The target is a DUF4440 domain-containing protein from Nonomuraea.

Target sequence: MTRHGAHGTDEAHAARAEEAREDVIPEKLVRAEEARGDVMPVRAEEARRDVMPVRAEEARRDVMLEELVPAEVVRHHEVIGRWLAGTAPGEAFEEFARAHAPSFTLAAPDGRLMSRAEVLAEVEAAHGRVPGARIEIRHVTVVAAAGSLVVAAYEEWQQGAGRRSTVVFERGPSDRLSWLHLHETPLGGSGAE

Starting binder sequence: SKYRNSPMGMIIREIYMNRMKNIARRGRETGDIEEAARQVEETYRQYEEAMRKFDEAMERLAQ

Co-folded model of the target and the binder:
Amino acid sequence: MTRHGAHGTDEAHAARAEEAREDVIPEKLVRAEEARGDVMPVRAEEARRDVMPVRAEEARRDVMLEELVPAEVVRHHEVIGRWLAGTAPGEAFEEFARAHAPSFTLAAPDGRLMSRAEVLAEVEAAHGRVPGARIEIRHVTVVAAAGSLVVAAYEEWQQGAGRRSTVVFERGPSDRLSWLHLHETPLGGSGAE
Amino acid sequence: SKYRNSPMGMIIREIYMNRMKNIARRGRETGDIEEAARQVEETYRQYEEAMRKFDEAMERLAQ
Repeated sequence: MTRHGAHGTDEAHAARAEEAREDVIPEKLVRAEEARGDVMPVRAEEARRDVMPVRAEEARRDVMLEELVPAEVVRHHEVIGRWLAGTAPGEAFEEFARAHAPSFTLAAPDGRLMSRAEVLAEVEAAHGRVPGARIEIRHVTVVAAAGSLVVAAYEEWQQGAGRRSTVVFERGPSDRLSWLHLHETPLGGSGAE
Repeated sequence: SKYRNSPMGMIIREIYMNRMKNIARRGRETGDIEEAARQVEETYRQYEEAMRKFDEAMERLAQ
């Protein structure tokens, strides 16, 4: 038994980020739209029509992503959390698997690049291995979006241990986000853990 | 454990190690050292069983 290890306040600090967001569109996204709208040496009438529909569509996309991305990150980790804890039936594995594009890869914290099949095999083997597992998601941020691609960052916390993740999604029909690539970095051992 | 250092094996290990650290910290803070030691030992046994089952499942899937 060890008597050392004096940390443990990080969880309180991080919990606030997930709370009851009004859907605040970060002003930087709105301002980036406005800055891009400063325009252009294009012919005025055609440009105005083209730019207004494009800007409105970009703004709607940005608002939707600020809602869709946190929801998908949380949903996915609730699925794997129940899977690890053993409170999900075997059929739930298909929901986990379907979230991942056929070409999905994971850059794991130890530097390994894993295929979708390798990741799914490990997750399948982990069914019920951690009774009481609970995963908390913090600080979800949309980093960039272009066309159907979305890049986001977030933190994943489990009982005082954390990872910072960058995810690439592909947005499909009906606004479904498919996981294309995930890169995980361990959060360091400062007293803030 | 053969898969202790695989990505999911590391996650399982990390969770159990943090549980044991938290038990030890609470024991130090409350002064209940004997109970904390007992809980750490039980938690370690749970970890060993979880890793054994994970290894067995990984071996099955590798075939």

All structures and binding effects described here are computed, and none has been measured.

Trial 1 changes the binder's Arg19 to Lys, in helix 1, and predicted binding is reduced. Arg19 hydrogen-bonds to the target's Gln159 and to the backbone of its Pro131. With lysine, the binder cannot be placed reliably, so there are no new contacts to compare. Lysine keeps the positive charge, which suggests that arginine's longer reach and broad, hydrogen-bonding guanidinium group matter here. The starting design remains the parent, the design on which the next edit is made.

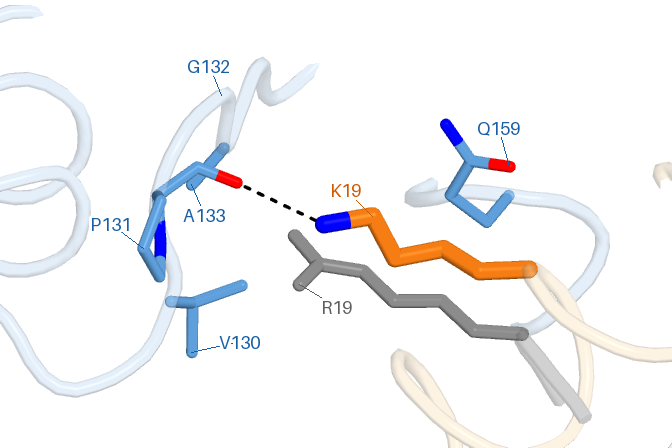
Arg19 to Lys beside the target's Pro131 and Gln159, with the old side chain gray, the new one orange and target residues blue. These views use one predicted model apiece and draw its polar contacts as dashes; the text counts only contacts that most of the models share.

Trial 2 changes Ala37 to Ser in helix 2 and leaves predicted binding essentially unchanged. The alanine only grazes the target's Met1, and the serine finds no lasting partner. Although the binder shifts, this position seems to contribute little, and the edit is not kept.

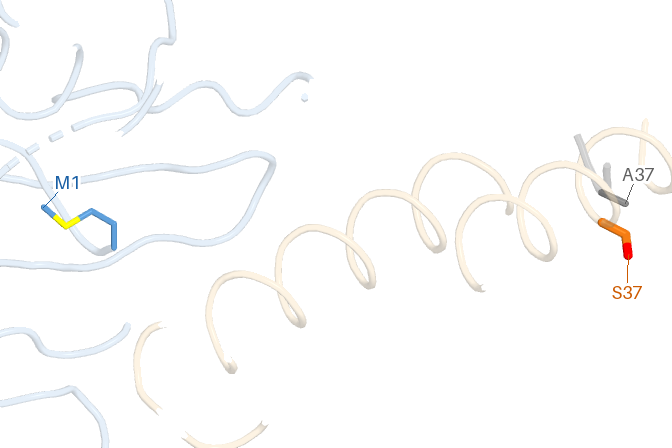
Ala37 to Ser, shown with the target's Met1.

In trial 3, Asn5 to Asp in the binder's N-terminal loop, the score is about level with the parent's. A glancing contact with the target's Asp110 gives way to a backbone hydrogen bond with its Arg112, while the binder's Pro7 loses contact with the target's Glu122. These small changes may cancel, and Asn5 stays.

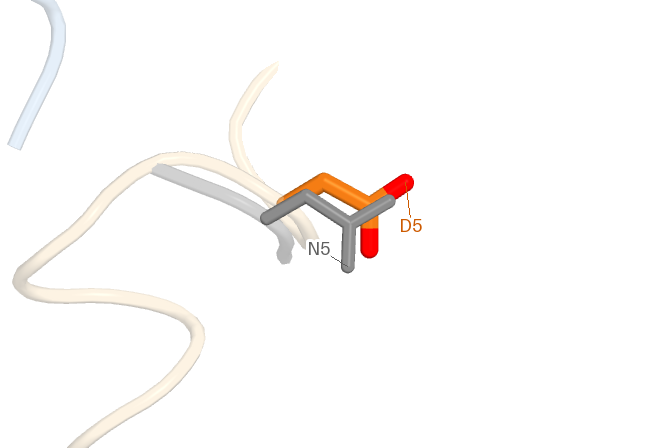
Asn5 to Asp, with no target residue near enough to be drawn.

Trial 4 changes Met8 to Asn in helix 1, at a predicted loss. Methionine lies against the target's Leu84, Glu122, Val123 and Ala126. In a shifted pose, asparagine keeps the backbone hydrogen bond with Glu122 and still touches Glu122 and Val123, but no longer reaches Leu84 or Ala126. A short polar amide is probably a poor substitute for a flexible nonpolar chain on this largely hydrophobic patch. Met8 is retained.

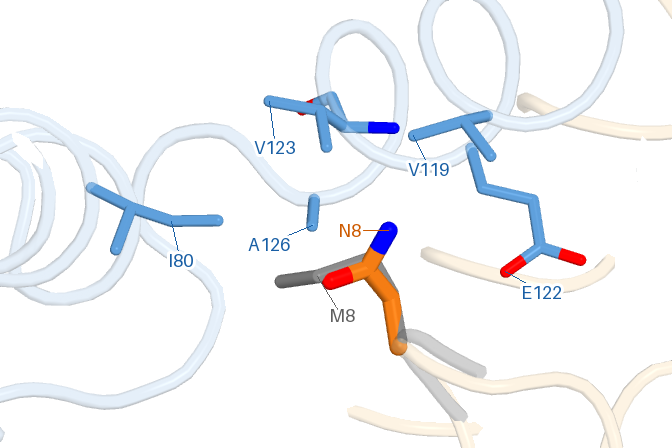
Met8 to Asn near the target's Glu122, Val123 and Ala126, with the old binder laid onto the new pose.

With Ile15 to Phe in trial 5, also in helix 1, the modelled interface improves. Isoleucine touches the target's Val130 and Gln158, and phenylalanine keeps both while extending to Leu84 and Ala133. The larger ring appears to fill nonpolar space that isoleucine leaves open, outweighing the contact that the binder's Pro7 loses with the target's Glu122 as the pose adjusts. This design becomes the parent.

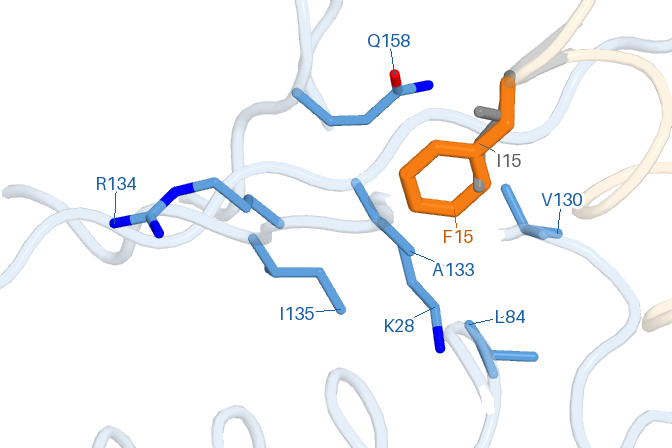
Ile15 to Phe among the target's Leu84, Val130, Ala133 and Gln158, with the old binder laid onto the new pose.

Trial 6 changes Leu61 to Tyr, near the end of helix 2, and the result is inferior by the score. Leucine rests on the target's Ala121, Glu124 and Ala125. Tyrosine adds a hydrogen bond to Glu124 but gives up Ala125, and the binder's Asn18 loses its contact with the target's Gln159. A hydrogen bond at a protein surface competes with water, so it may not repay the loss of a close nonpolar fit. Leu61 stays.

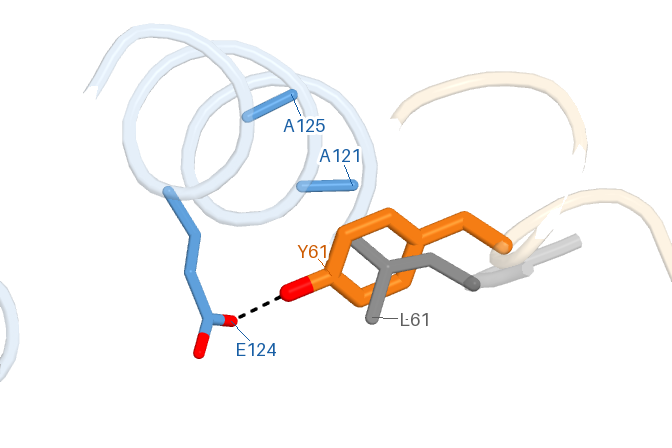
Leu61 to Tyr beside the target's Ala121, Glu124 and Ala125.

Trial 7 changes Phe15 to His, and predicted affinity decreases. Histidine keeps the target's Val130 and hydrogen-bonds to the Pro131 backbone, but loses Leu84, Ala133 and Gln158. The binder moves, its Ile12 leaves the target's Val130, and its Tyr16 and Arg19 lose their hydrogen bonds to the target's backbone. Aromaticity alone is evidently not enough, and the site seems to favor phenylalanine's size and hydrophobicity. The parent stands.

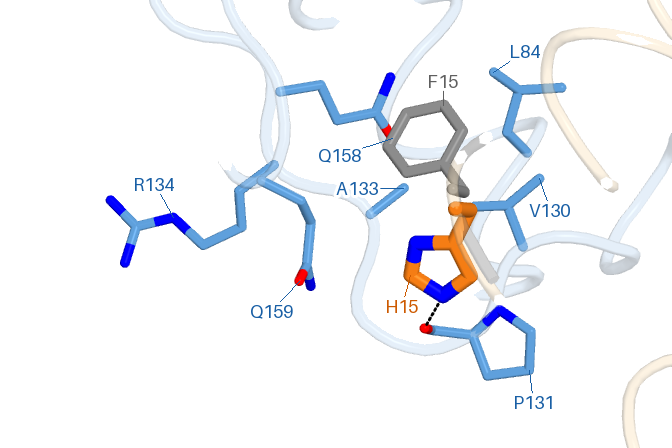
Phe15 to His, shown with the target's Leu84, Val130, Pro131, Ala133 and Gln158.

Trial 8 combines Phe15 to Asp, Met17 to Tyr, Asn18 to His and Arg19 to Phe, all in helix 1, and the modelled interface deteriorates sharply. Asp15 keeps only the target's Val130 from the ring's former partners, though it hydrogen-bonds to Gln159, as does His18. Phe19 makes no stable contact, and position 17 has none before or after. In the shifted pose the binder's Met10 and Ile11 gain packing, while its Tyr16 and Ala50 lose contacts with the target's Arg129. Trials 1 and 7 make positions 19 and 15 the likely causes, but the edits cannot be separated, and all are dropped.

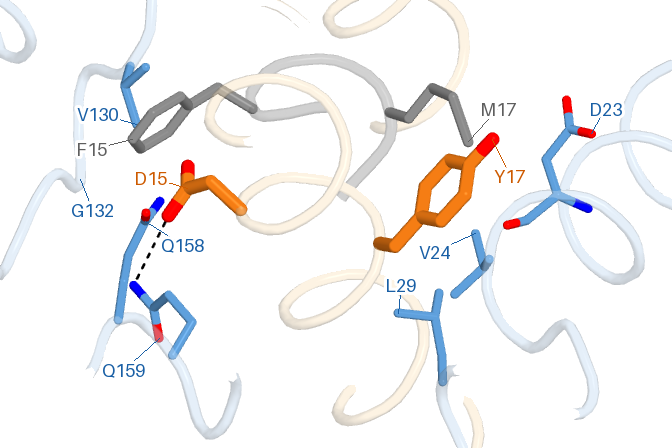
Phe15 to Asp and Met17 to Tyr, with target residues including Val130, Gln158 and Gln159.

Trial 9 combines Ser6 to Thr in the loop with Met10 to Lys, Ile11 to Val and Lys21 to Arg in helix 1, for a predicted gain. Thr6 preserves the hydrogen bond to the target's Glu122 and adds packing against it. Lys10 forms a salt bridge with the target's Asp110, a carboxylate that methionine merely touched. Val11 has less contact with the target's Arg163 than isoleucine had, and position 21 has no persistent partner either way. The pose shifts, and Phe15 gains a backbone hydrogen bond with the target's Gln159. The new charge pair is a plausible contributor, but no edit is tested alone. All four pass into the new parent.

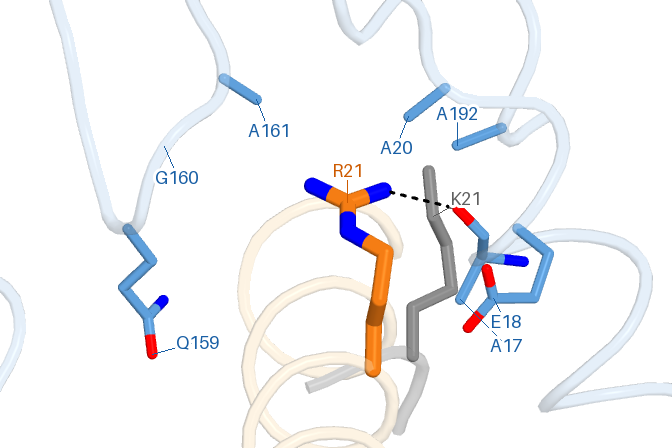
Lys21 to Arg, with target residues including Glu18, Gln159, Gly160 and Ala161.

In trial 10, Pro7 to Trp at the start of helix 1, predicted affinity increases. Proline touches the target's Ala108, Arg112 and Met114. Tryptophan gives up Arg112, keeps the other two and spreads onto Leu106, Val119, Glu122 and Val123. It also hydrogen-bonds to Glu184 and makes a backbone hydrogen bond with Glu122. The indole probably suits this site because it offers both a broad nonpolar face and an NH donor for a nearby carboxylate. Elsewhere, the binder's Thr6 loses its hydrogen bond to Glu122, and its Asn18 gains one to the target's Gln158 backbone. Trp7 is carried forward.

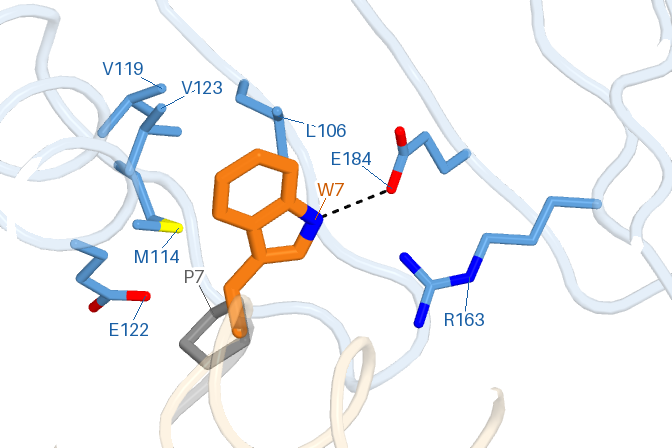
Pro7 to Trp among the target's Leu106, Met114, Val119, Glu122, Val123 and Glu184.

Trial 11 changes Asn22 to Ser, farther along helix 1, with no appreciable change in predicted binding. Asparagine hydrogen-bonds to the backbone of the target's Gln159, whereas the shorter serine only brushes that residue. Phe15 loses its backbone bond with Gln159 too, which suggests that neither bond is worth much. The parent keeps Asn22.

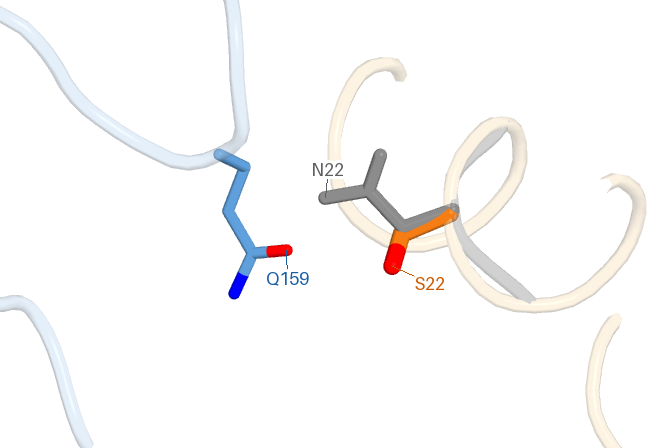
Asn22 to Ser beside the target's Gln159, with the old binder laid onto the new pose.

Trial 12, Asn5 to Pro in the loop, is inferior by the score. One faint contact, with the target's Asp110, is exchanged for another, with its Arg112, so the contacts do not explain the result. Since aspartate was tolerated here, proline's restricted backbone or missing amide hydrogen may be responsible. The edit is discarded.

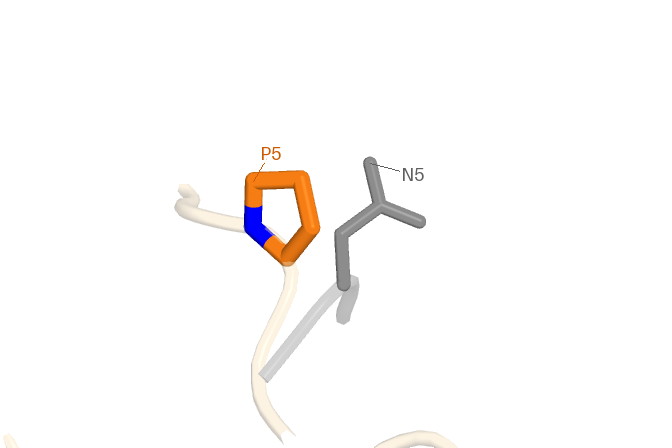
Asn5 to Pro, with no target residue within drawing range.

Trial 13 makes Ile12 to Val, Phe15 to Thr and Arg19 to Leu in helix 1, along with Phe54 to Glu in helix 2, and the predicted loss is large. Val12 keeps the target's Val130 but loses Arg129. Thr15 touches Val130 and hydrogen-bonds to Gln158, leaving Leu84, Ala133 and Ile135 behind. Leu19 cannot make arginine's side-chain hydrogen bonds, and Glu54 has only weak contacts where phenylalanine covered the target's Ala125 and Ala126. As the binder shifts, its Asn22 gains a hydrogen bond and its Asn18 loses one. Several interface side chains shrink at once, which may explain the size of the drop. None of the edits is kept.

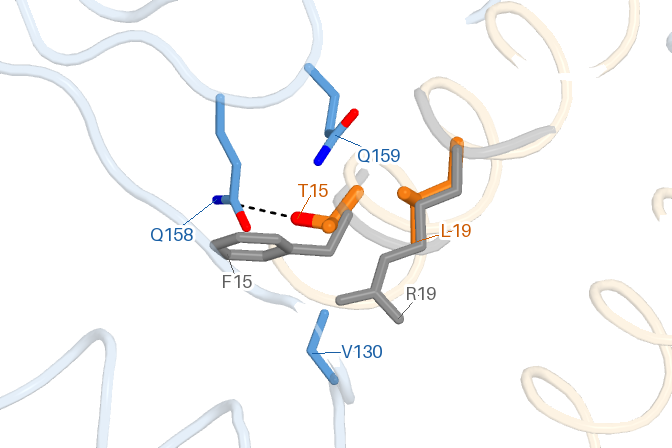
Phe15 to Thr and Arg19 to Leu near the target's Val130, Gln158 and Gln159, with the old binder laid onto the new pose.

Trial 14 brings together Val11 to Ile, Ile12 to Leu, Arg19 to Met and Phe54 to Arg, and predicted binding is reduced. Ile11 remains marginal, and Leu12 preserves the contacts with the target's Arg129 and Val130. Arg54 still lies on the target's Ala125 and Ala126 and adds a salt bridge to Glu122. Met19, however, makes only light contacts in place of arginine's hydrogen bonds, and the binder's Phe15 and Asn18 lose bonds to the target's Gln159 and Gln158, respectively. Position 19 is again a likely cause, and the merit of Arg54 alone remains unknown. The parent is unchanged.

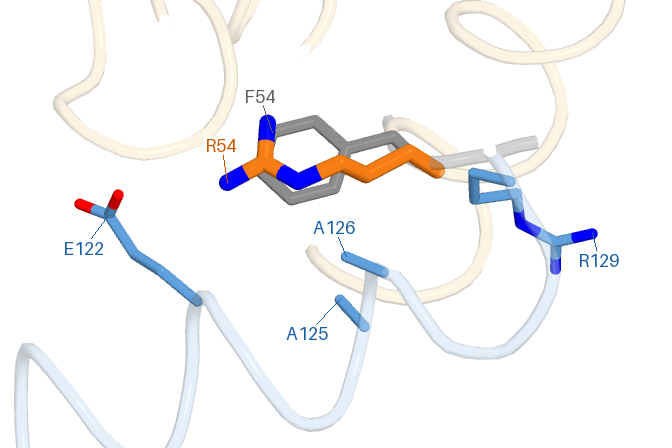
Phe54 to Arg beside the target's Glu122, Ala125, Ala126 and Arg129.

With Glu14 to Arg, Tyr16 to Arg, Asn18 to Tyr and Phe54 to Trp in trial 15, predicted affinity decreases steeply. No dependable pose emerges, so only the old contacts offer clues. The binder's Glu14 forms a salt bridge with the target's Arg163, and reversing its charge could turn attraction into repulsion. Tyr16 rests on the target's Val130 and hydrogen-bonds to the Arg129 backbone, so an arginine there may also meet a like charge. The edits further disturb Asn18's bonds to the target's Gln158 and enlarge the ring over its Ala125 and Ala126. Any of these could contribute, and all four are dropped.

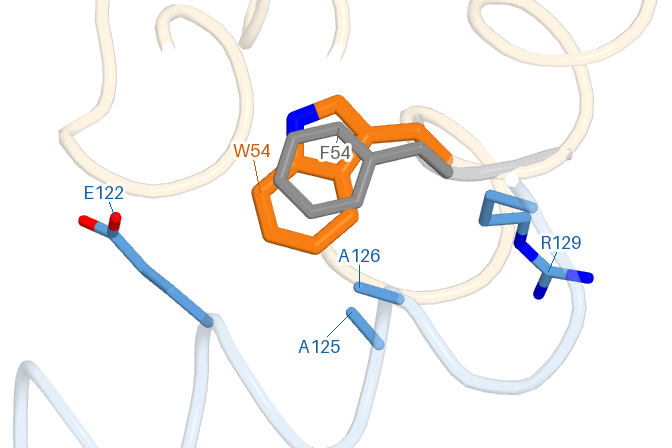
Phe54 to Trp near the target's Glu122, Ala125, Ala126 and Arg129, with the variant laid onto the parent's pose.

Trial 16 changes Met58 to Pro in helix 2, and the design is far inferior by the score. Methionine lies against the target's Glu122 and Ala125, while proline has no lasting contact. Proline also lacks the amide hydrogen that helical hydrogen bonding requires, so it may distort the helix. The binder moves, and its Trp7, Phe15 and Ala50 each lose a contact, although its Tyr3 picks up the target's Glu122 and Ala125. Met58 stays.

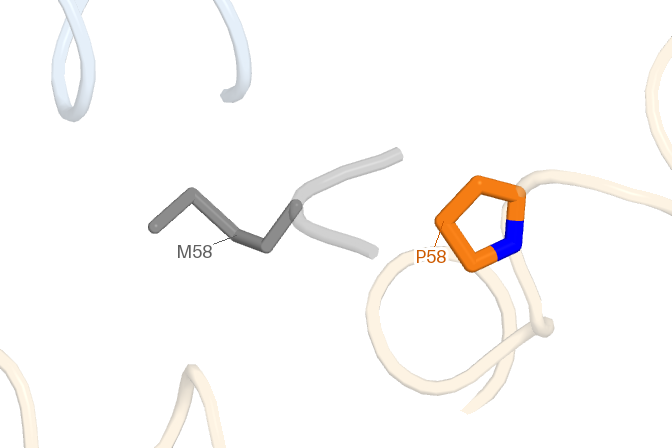
Met58 to Pro, with the old binder laid onto the new pose and no target residue close enough to be drawn.

Trial 17 combines Trp7 to Tyr, Arg19 to Thr, Asn22 to Tyr and Phe54 to Trp, and the modelled interface deteriorates greatly. Tyr7 hydrogen-bonds to the target's Arg163 and Glu184 but no longer packs against Val119, Glu122 or Val123. Thr19 and Tyr22 only skim the target's Gln159, losing their predecessors' hydrogen bonds, while Trp54 keeps Ala125 and Ala126 and adds Glu122. In the altered pose, the binder's Ile12 leaves the target's Val130, and its Phe15 trades Leu84 for Gly132. Thinner hydrophobic packing and the loss of Arg19 probably both matter, though neither is isolated. These edits are not kept.

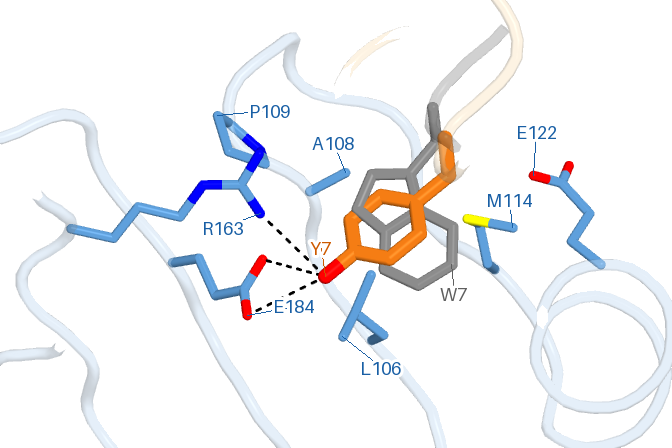
Trp7 to Tyr among the target's Leu106, Ala108, Met114, Glu122, Arg163 and Glu184, with the old binder laid onto the new pose.

The best design overall comes from trial 10 and carries Ser6 to Thr, Pro7 to Trp, Met10 to Lys, Ile11 to Val, Ile15 to Phe and Lys21 to Arg. It is far superior to the start by the score, and its interface is predicted with confidence.

Final binder sequence: SKYRNTWMGKVIREFYMNRMRNIARRGRETGDIEEAARQVEETYRQYEEAMRKFDEAMERLAQ

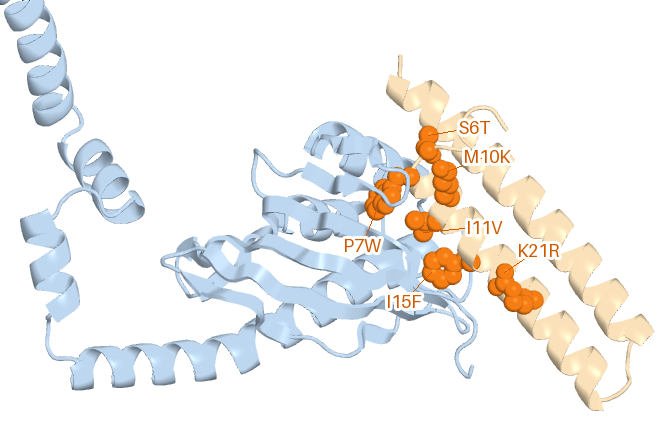
The whole final complex, with the target pale blue, the binder pale orange and the side chains that differ from the start as orange spheres.

Against this target, the predictions favor large hydrophobic side chains along binder helix 1. These are tryptophan at position 7, spanning the target's Leu106, Met114, Val119 and Val123 and bonding to Glu184; methionine at 8, against Leu84, Val123 and Ala126; and phenylalanine at 15, among Leu84, Val130, Ala133 and Ile135. They also favor arginine at 19, bonding to the target's Gln159 and Pro131 backbone, since every design that replaces it fares worse.

With less direct evidence, they favor complementary charges, with the binder's Lys10 facing the target's Asp110 and its Glu14 facing Arg163. The binder's Ile12 and Tyr16 cover the target's Arg129 and Val130, and its Asn18 supplies hydrogen bonds to Gln158. On helix 2, the nonpolar Phe54, Ala57, Met58 and Leu61 lie along the target helix around Ala125. Binder positions 5, 22 and 37 tolerate the small polar replacements tried.

The predictions argue against smaller polar residues at binder positions 8 and 15, lysine in place of Arg19, tyrosine at 61 and proline at 5 or 58. More generally, they disfavor giving up well-fitted hydrophobic packing for an extra hydrogen bond.